Interviewer: This site on the Halorubrum chemotaxis protein CheW sets acidic and basic side chains beside hydrophobic ones, largely along strands. How does an antibody cover the greasy parts without burying a charge that has no partner?

The target sequence is: MAEPLGELLEFRLGGERYCLDIAYVDEIVTTTDIRSIPNAPDHVTGVTDLRGRTTTVVDPGVVLDVDDERDRTHIVVLDDEELTDTEGTVGWLVEDVRQVITASEDDVDRTPAMDDTPVAGVISNDSEFVVQLDPRTVAT

The starting antibody Fv is: VH: EVQLEQSGAELMKPGASVKISCKATGYDMLLTHMEWIKQRPGHSLEWIGEIFMLKIKKYYNEKVKGKVTFTADASSNTAYMQLSSLTSEDSAVYYCAREGDDDAYWGQGTTLTVSS VL: DIELTQSPATLSVTPGDSVSLSCRASQSVESHLHWYQQKSHESPRLLIKYSSQLLSGIPSRFSGSGSGTDFTLSINSVETEDFGVYFCQQKFTVPYTFGGGTKLDIK

Backbone model:
Amino acid sequence: MAEPLGELLEFRLGGERYCLDIAYVDEIVTTTDIRSIPNAPDHVTGVTDLRGRTTTVVDPGVVLDVDDERDRTHIVVLDDEELTDTEGTVGWLVEDVRQVITASEDDVDRTPAMDDTPVAGVISNDSEFVVQLDPRTVAT
Amino acid sequence: EVQLEQSGAELMKPGASVKISCKATGYDMLLTHMEWIKQRPGHSLEWIGEIFMLKIKKYYNEKVKGKVTFTADASSNTAYMQLSSLTSEDSAVYYCAREGDDDAYWGQGTTLTVSS
Amino acid sequence: DIELTQSPATLSVTPGDSVSLSCRASQSVESHLHWYQQKSHESPRLLIKYSSQLLSGIPSRFSGSGSGTDFTLSINSVETEDFGVYFCQQKFTVPYTFGGGTKLDIK
């Protein structure tokens, strides 16, 4: 019996389709002014204050090595309680947020998952695919 | 094309409750915040609060604690603001507005008159 | 709450004049300050976001500057279509407060 994955938030990085489980999503906001951090890792864009709470902004496109000069229009704020080893609030800088999708385990190919990336699997749907990410593997 | 269409004007008596609607077209309101703003005649704009429907997160201005309730209906792409225990100080134009990336979209406003 | 003080309350100008409208915050809002125009019987219209970013479709005679607590909206060579009320809003922390407005009247 195939088990459902539940609801997944779809967004774009490098013009391609990605998703993550909505259980990891706290909020979705438009991109704010982000202050850079001196000597931060390349994937850490900086920090911003959201509702008086300091949020570390990460660009997962840098982690995945997708070349994009495209504007990042949204921040997907991650749920602190679902992330066990984060020190504070983290947000993902994405090109846009597209929709909520539903998939089952039968639709997911877990073979592409790699230890060094946040890729959890690939969801195939009618000649298109969506790469599922696991935010627990993205360091801050 | 993004549009926010609000329900029509309301004439209410003190002590009653009213529910103002804001129907979105041209985007999925699950994925954004919907804001609510009050404007009394001769006064500035006052931020009432906002709702993020995907996670049912609600933020209220402390000044409206206990008076205002936000709800939404994903199937109709419509947000609602309910005001309870109406007084003459609730007489105002009420706007819904979408937080945007390149633009801001405001409803046309709903006039609420609470007559003595 | 962060209080925004706009000055002057009213400006009366002749078309062609250049004006500056002030918005002062009671504490730093960094660059999280936005400007709106509201004409009679209309919804507010966003002109400038994040202190200085002019929205598409807004005439280039509008500009914004400032950070922290002191912000300015400038209109170079006012036109008759510019009259109305101008509001600033901070979106740094909730509640997202507005200023009291500056009314721009055409002489």
């Amino acid at each position: 019996m195939a088990e459902p994955l539940g609801e997944l938030l779809e967004f774009r990085l490098g013009g391609e389709r990605y998703c993550l489980d909505i259980a990891y999503v706290d909020e979705i906001v438009t991109t704010t002014d982000i202050r850079s951090i001196p000597n931060a890792p390349d994937h850490v864009t900086g920090v911003t204050d959201l509702r008086g709470r300091t949020t570390t902004v990460v660009d997962p496109g840098v982690v995945l090595d997708v070349d994009d000069e495209r504007d990042r229009t949204h921040i997907v704020v991650l749920d602190d309680e679902e992330l066990t080893d984060t020190e504070g609030t983290v947000g993902w800088l994405v090109e846009d947020v597209r929709q909520v999708i539903t998939a089952s385990e039968d639709d997911v190919d877990r073979t592409p998952a790699m230890d060094d990336t946040p890729v959890a699997g690939v969801i195939s749907n009618d000649s298109e695919f969506v790469v599922q990410l696991d935010p627990r593997t993205v360091a801050t | 094309e993004v549009q926010l269409e609000q329900s029509g004007a309301e004439l209410m008596k003190p002590g009653a409750s009213v529910k103002i609607s804001c129907k979105a077209t041209g985007y999925d309101m699950l994925l954004t915040h919907m804001e609510w703003i009050k404007q009394r005649p001769g006064h500035s704009l006052e931020w009432i609060g906002e709702i993020f429907m995907l996670k049912i997160k609600k933020y209220y201005n402390e000044k409206v604690k206990g008076k205002v309730t936000f709800t939404a209906d994903a199937s109709s792409n419509t947000a609602y603001m309910q005001l309870s225990s109406l007084t003459s100080e609730d007489s105002a134009v009420y706007y819904c507005a979408r937080e945007g990336d390149d633009d801001a979209y405001w409803g046309q406003g709903t006039t609420l008159t609470v007559s003595s | 709450d962060i209080e925004l003080t706009q000055s002057p309350a009213t400006l009366s100008v002749t078309p062609g004049d250049s004006v500056s409208l002030s918005c002062r915050a009671s504490q730093s809002v960094e660059s999280h300050l936005h400007w709106y125009q509201q004409k009679s019987h209309e919804s507010p219209r966003l002109l400038i976001k994040y202190s200085s970013q002019l929205l598409s479709g807004i005439p280039s005679r509008f500009s914004g500057s400032g950070s922290g607590t002191d912000f300015t909206l400038s209109i170079n060579s006012v036109e008759t279509e510019d009259f109305g009320v101008y509001f600033c809003q901070q979106k740094f922390t909730v509640p997202y407060t507005f200023g009291g407005g500056t009314k721009l009247d055409i002489k």

Designer: We can compare single mutations with the template, meaning the best design so far. Nothing here is assayed: all structures and effects on binding are model predictions. Numbering is sequential along each chain, rather than by an antibody scheme.

Interviewer: What does heavy-chain L54R, in CDR-H2, do?

Designer: It is predicted to bind far worse. The leucine only grazes target I28 and V100, and with arginine the model cannot place the antibody reliably. A long, charged side chain probably suits those hydrophobic neighbours poorly. The starting design remains the template.

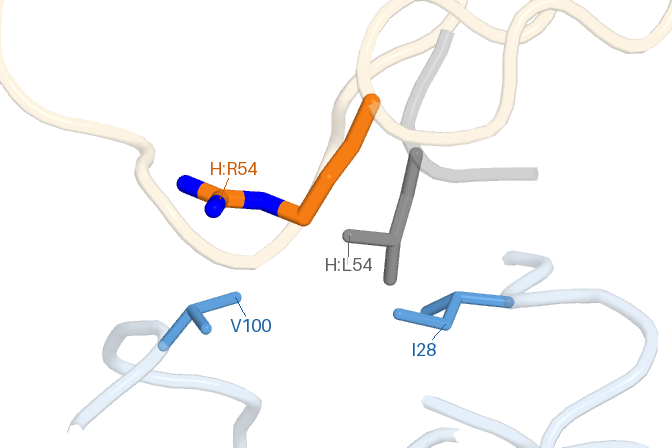
Heavy-chain L54R, with the old side chain gray, the new one orange, and target I28 and V100 blue. The close-ups each come from a single predicted structure, whose polar contacts are dashed; the text counts only contacts that most of the models share.

Interviewer: And heavy-chain K57N, in the same loop?

Designer: The predicted effect is strongly negative. Lysine lies against target D26 and forms a salt bridge with it. The variant has no dependable bound structure, but asparagine is shorter and neutral, so losing that charge pair is a plausible cause.

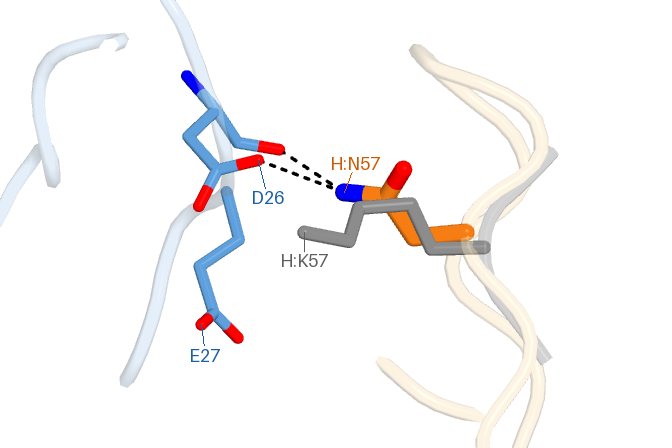
Heavy-chain K57N beside target D26 and E27.

Interviewer: How about heavy-chain L31F, in CDR-H1?

Designer: Predicted binding is about the same. Leucine rests on target V97, while phenylalanine also reaches L9, I28, Q99 and V100. Meanwhile, heavy-chain Y59 loses its packing against target E27. Covering more surface brings no net gain here, so leucine stays.

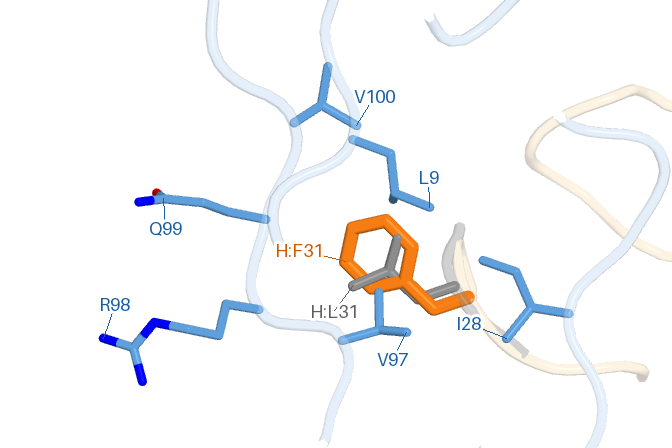
Heavy-chain L31F among target L9, I28, V97, Q99 and V100.

Interviewer: What happens with heavy-chain K55M, in CDR-H2?

Designer: This variant is expected to be a much weaker binder. Lysine hydrogen-bonds to the backbone of target I22 and V25 and leans on V25. Methionine has a similar shape but cannot donate those bonds, which may be why no convincing complex emerges.

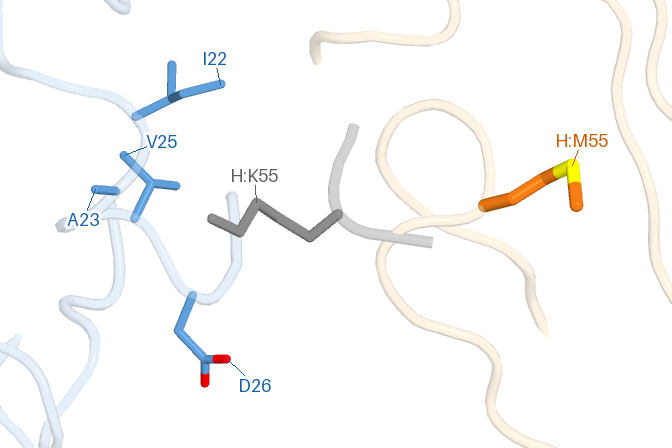
Heavy-chain K55M near target I22, A23, V25 and D26.

Interviewer: Back in CDR-H1, what of heavy-chain L31E?

Designer: By the model, it is far less likely to bind, and its placement is uncertain. Leucine offers target V97 a nonpolar partner. Glutamate would presumably have to shed water to sit there, with little in return.

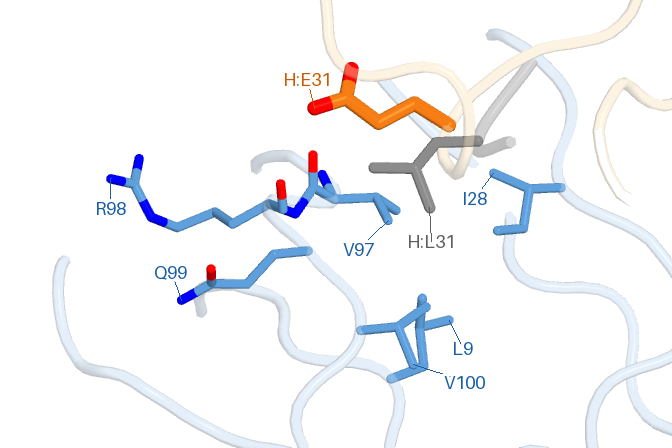
Heavy-chain L31E with target L9, I28 and V97 through V100.

Interviewer: And the shorter acid, heavy-chain L31D?

Designer: It too is predicted to bind far worse, with no trustworthy structure to inspect. Leucine and phenylalanine are both tolerated against target V97 and neither acid is, which suggests that hydrophobic character matters more than exact size.

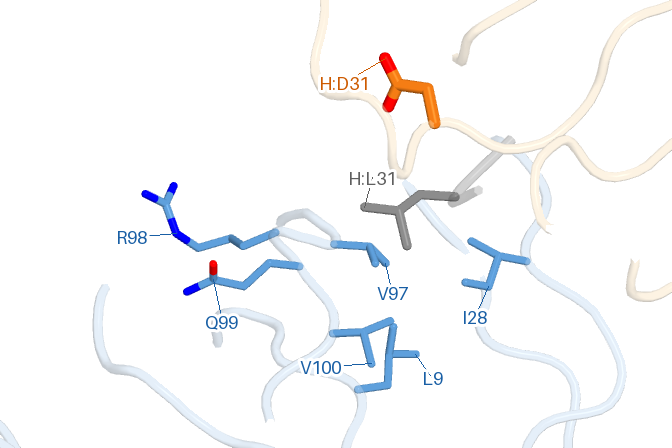
Heavy-chain L31D with target L9, I28 and V97 through V100.

Interviewer: What does the model make of heavy-chain F52A, in CDR-H2?

Designer: The predicted effect is roughly neutral. Phenylalanine covers target D26, E27 and I28, whereas alanine just brushes E27. That glutamate also loses its hydrogen bond and packing with heavy-chain H33, and its packing with heavy-chain Y59. However, heavy-chain L54 settles against target V25 and I28, and heavy-chain K55 gains a salt bridge to target D79, perhaps compensating. The template keeps phenylalanine.

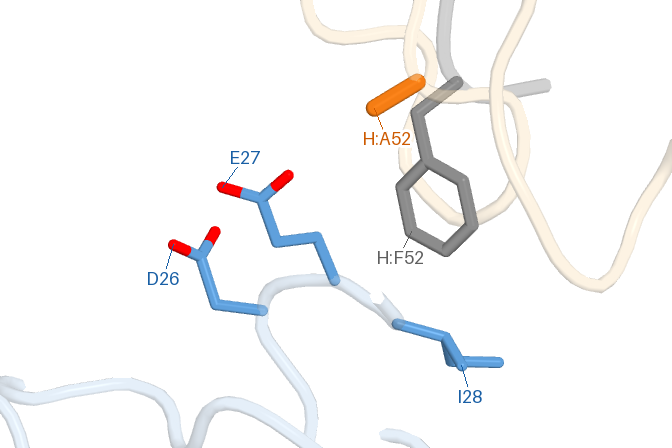
Heavy-chain F52A beside target D26, E27 and I28.

Interviewer: How does heavy-chain L54F fare?

Designer: It is predicted to destabilize the complex greatly. Leucine's light touch on target I28 and V100 gives way to an uncertain arrangement. Since both phenylalanine and arginine fare badly, limited room is a likelier shared explanation than charge.

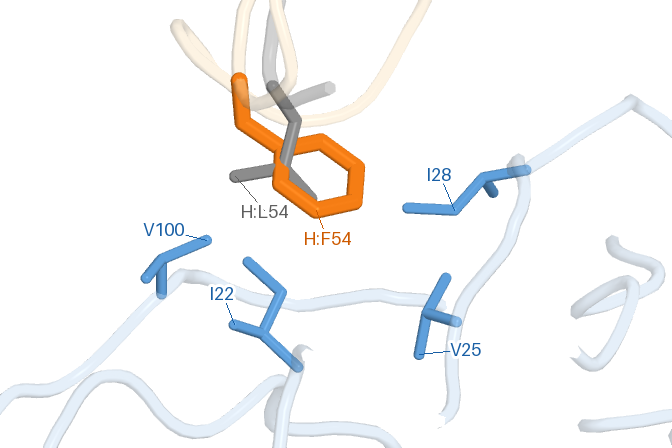
Heavy-chain L54F among target I22, V25, I28 and V100.

Interviewer: What about heavy-chain E50Y, at the start of CDR-H2?

Designer: A much weaker binder is expected. Glutamate forms a salt bridge with target R51, while tyrosine finds no lasting contact. Light-chain Y96 gains a hydrogen bond to that arginine, but heavy-chain H33 and Y59 lose theirs to target E27, and H33 its packing there too. The charge pair may help organize this whole cluster.

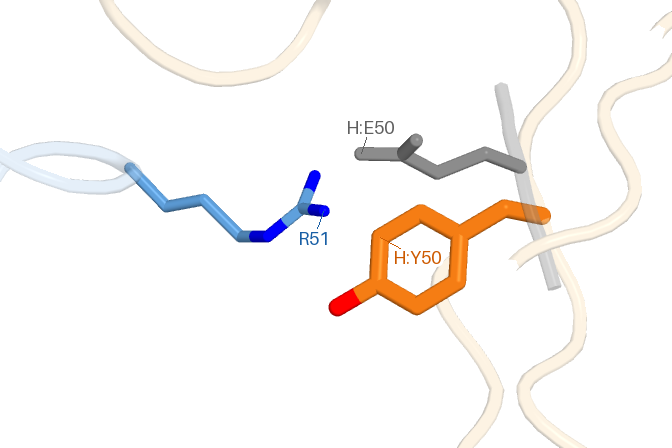
Heavy-chain E50Y next to target R51.

Interviewer: And light-chain Y50L, in CDR-L2?

Designer: It is about as likely to bind as the template, by the model. Tyrosine lies against target T32 and D33, and leucine retains only T32. The ring's extra reach seems dispensable, but the mutation is not carried forward.

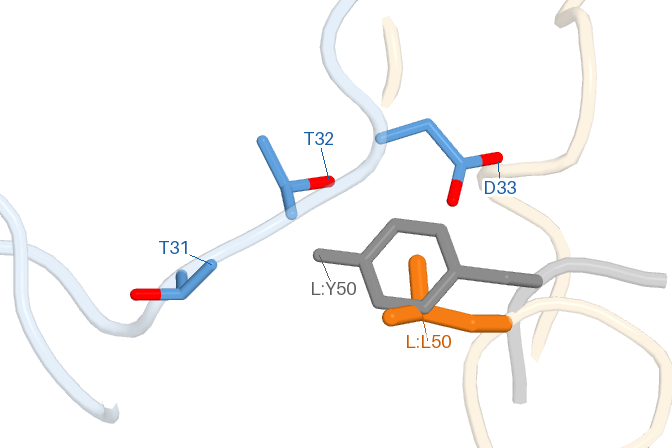
Light-chain Y50L alongside target T31, T32 and D33.

Interviewer: What comes of heavy-chain D101P, in CDR-H3?

Designer: It is predicted to bind better, and becomes the new template. Both residues sit against target T73 and H74, so the contacts do not explain the gain. Proline might stiffen the loop in a useful shape, or avoid the cost of partly burying an acid.

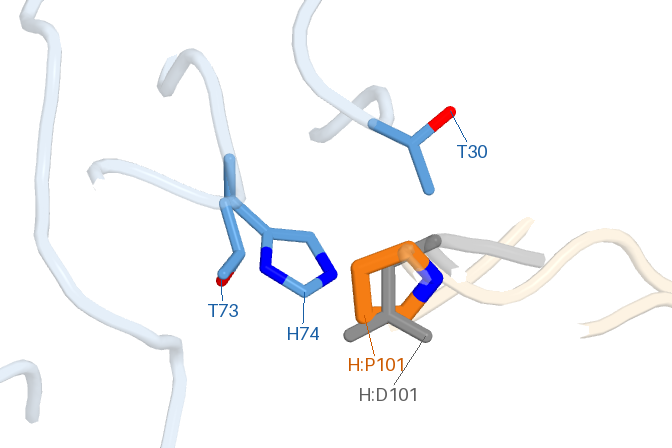
Heavy-chain D101P near target T30, T73 and H74.

Interviewer: On that template, what does light-chain T93Y do in CDR-L3?

Designer: Predicted binding hardly changes. Threonine skims target R51 and G52, and tyrosine makes firmer contact with G52. Resting on this loop glycine apparently adds little, so threonine stays.

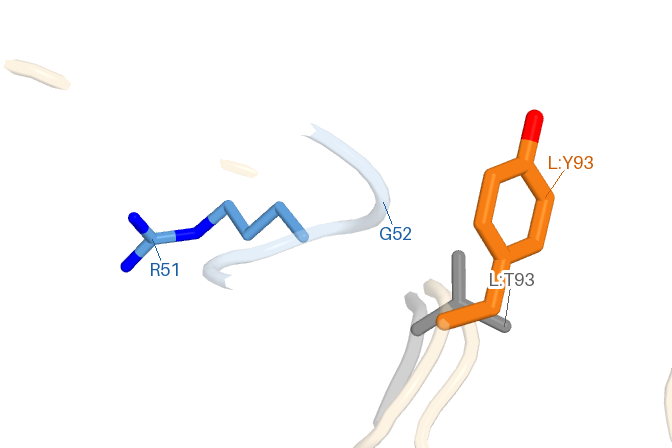
Light-chain T93Y beside target R51 and G52.

Interviewer: How about heavy-chain K55Y?

Designer: The predicted effect is large and negative, and the model settles on no clear binding arrangement. Like methionine, tyrosine lacks the ammonium group that lysine offers the backbone of target I22 and V25. Together, the two variants suggest that a slender, positively charged donor belongs here.

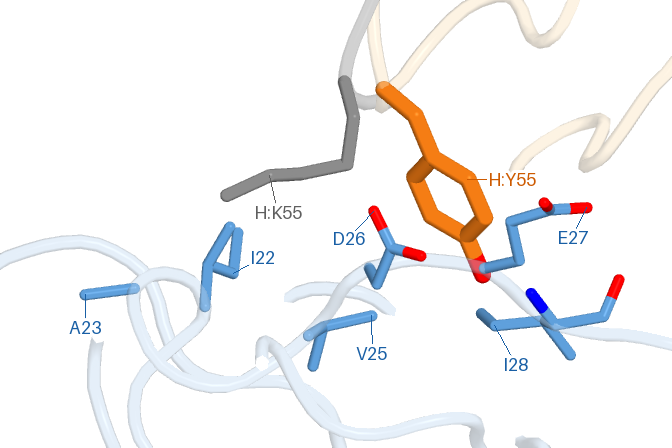
Heavy-chain K55Y with target I22, A23 and V25 through I28.

Interviewer: And light-chain Y96W, in CDR-L3?

Designer: It is expected to be a comparable binder. Tryptophan presses against target R51, which tyrosine scarcely reaches in this template. Elsewhere, heavy-chain K57 loses its packing with target D26 and a salt bridge to target E27. These changes may cancel, and tyrosine is retained.

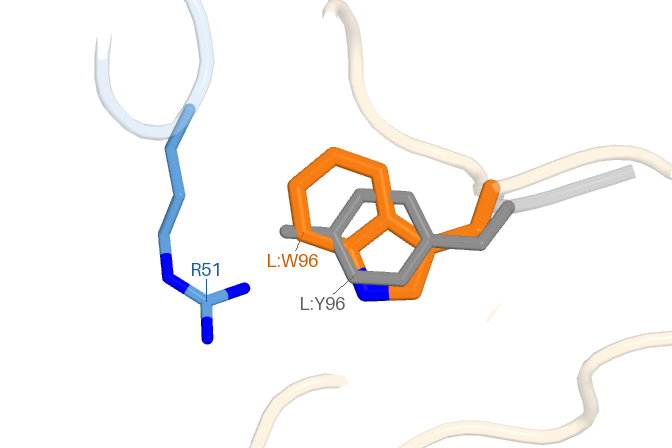
Light-chain Y96W next to target R51.

Interviewer: What follows from heavy-chain Y59Q, in CDR-H2?

Designer: The variant is predicted to bind worse, so it is set aside. Tyrosine hydrogen-bonds to target E27 and lies against R51, while glutamine holds no steady contact. Heavy-chain K57 also stops packing against target D26. Glutamine can form hydrogen bonds, but probably lacks the reach and flat surface useful here.

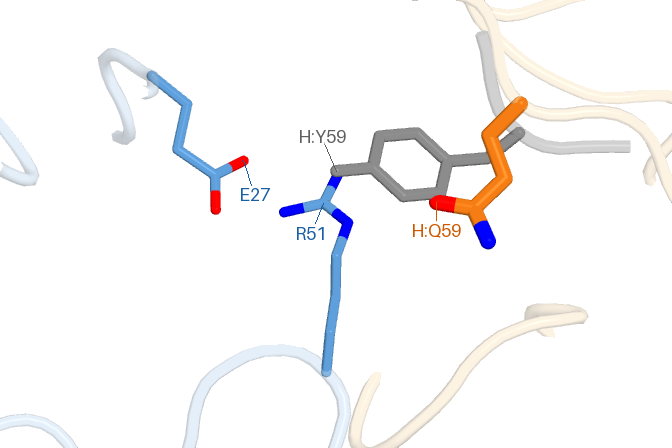
Heavy-chain Y59Q near target E27 and R51.

Interviewer: What does heavy-chain H33W do, in CDR-H1?

Designer: It is predicted to stabilize the complex, and joins the template. Histidine hydrogen-bonds to target E27 and R51 and rests against E27. Tryptophan keeps both kinds of contact with E27 and trades the bond to R51 for packing. Its broad ring plausibly covers the arginine well enough to outweigh that trade and the loss of the hydrogen bond from heavy-chain Y59 to target E27.

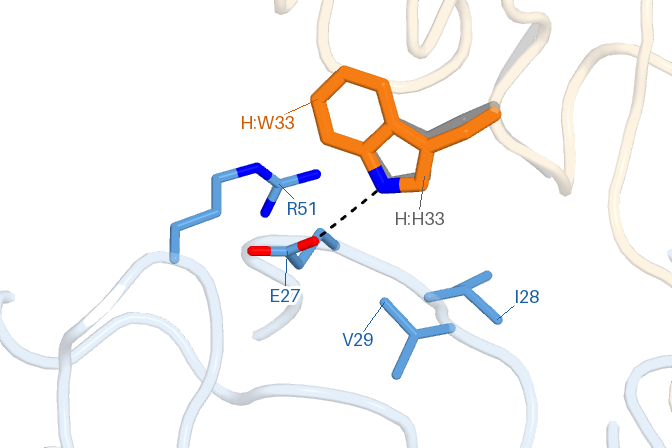
Heavy-chain H33W among target E27, I28, V29 and R51.

Interviewer: Which design comes out best overall?

Designer: The one with heavy-chain H33W+D101P. It is expected to be a much stronger binder than the starting design, and its interface is modelled with confidence.

Its sequence is: VH: EVQLEQSGAELMKPGASVKISCKATGYDMLLTWMEWIKQRPGHSLEWIGEIFMLKIKKYYNEKVKGKVTFTADASSNTAYMQLSSLTSEDSAVYYCAREGPDDAYWGQGTTLTVSS VL: DIELTQSPATLSVTPGDSVSLSCRASQSVESHLHWYQQKSHESPRLLIKYSSQLLSGIPSRFSGSGSGTDFTLSINSVETEDFGVYFCQQKFTVPYTFGGGTKLDIK

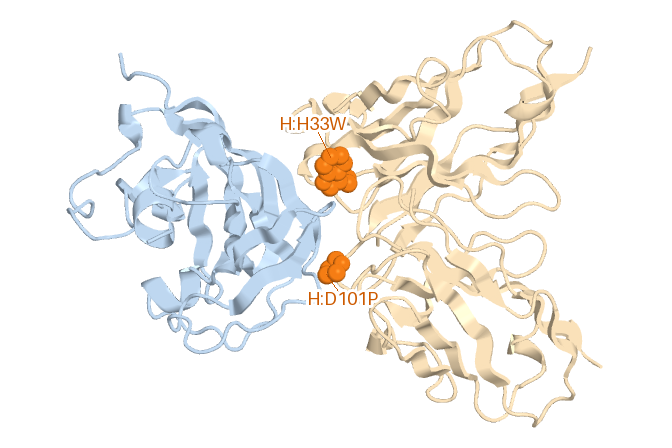
The whole final complex, with the target pale blue, the binder pale orange, and heavy-chain H33W+D101P as orange spheres.

Interviewer: So what does this target want from a binder?

Designer: The predictions favor specific partners for its polar groups: heavy-chain E50 for target R51, heavy-chain K57 for target D26, and heavy-chain K55 for the backbone of target I22 and V25. Around target E27 and R51, they favor aromatic side chains, heavy-chain W33 and Y59.

They also favor a hydrophobic residue at heavy-chain position 31 facing target V97, leucine over larger residues at heavy-chain position 54, and proline over aspartate at heavy-chain position 101, against target T73 and H74. Heavy-chain position 52 and light-chain positions 50, 93 and 96 look more forgiving, though each judgment rests on a single replacement.

By the model, the things to avoid are neutralizing those charged partners, putting an acid at heavy-chain position 31, crowding position 54 and removing the ring at position 59. Added contact alone is a poor guide, since a larger side chain can touch more of the target and leave predicted binding unchanged.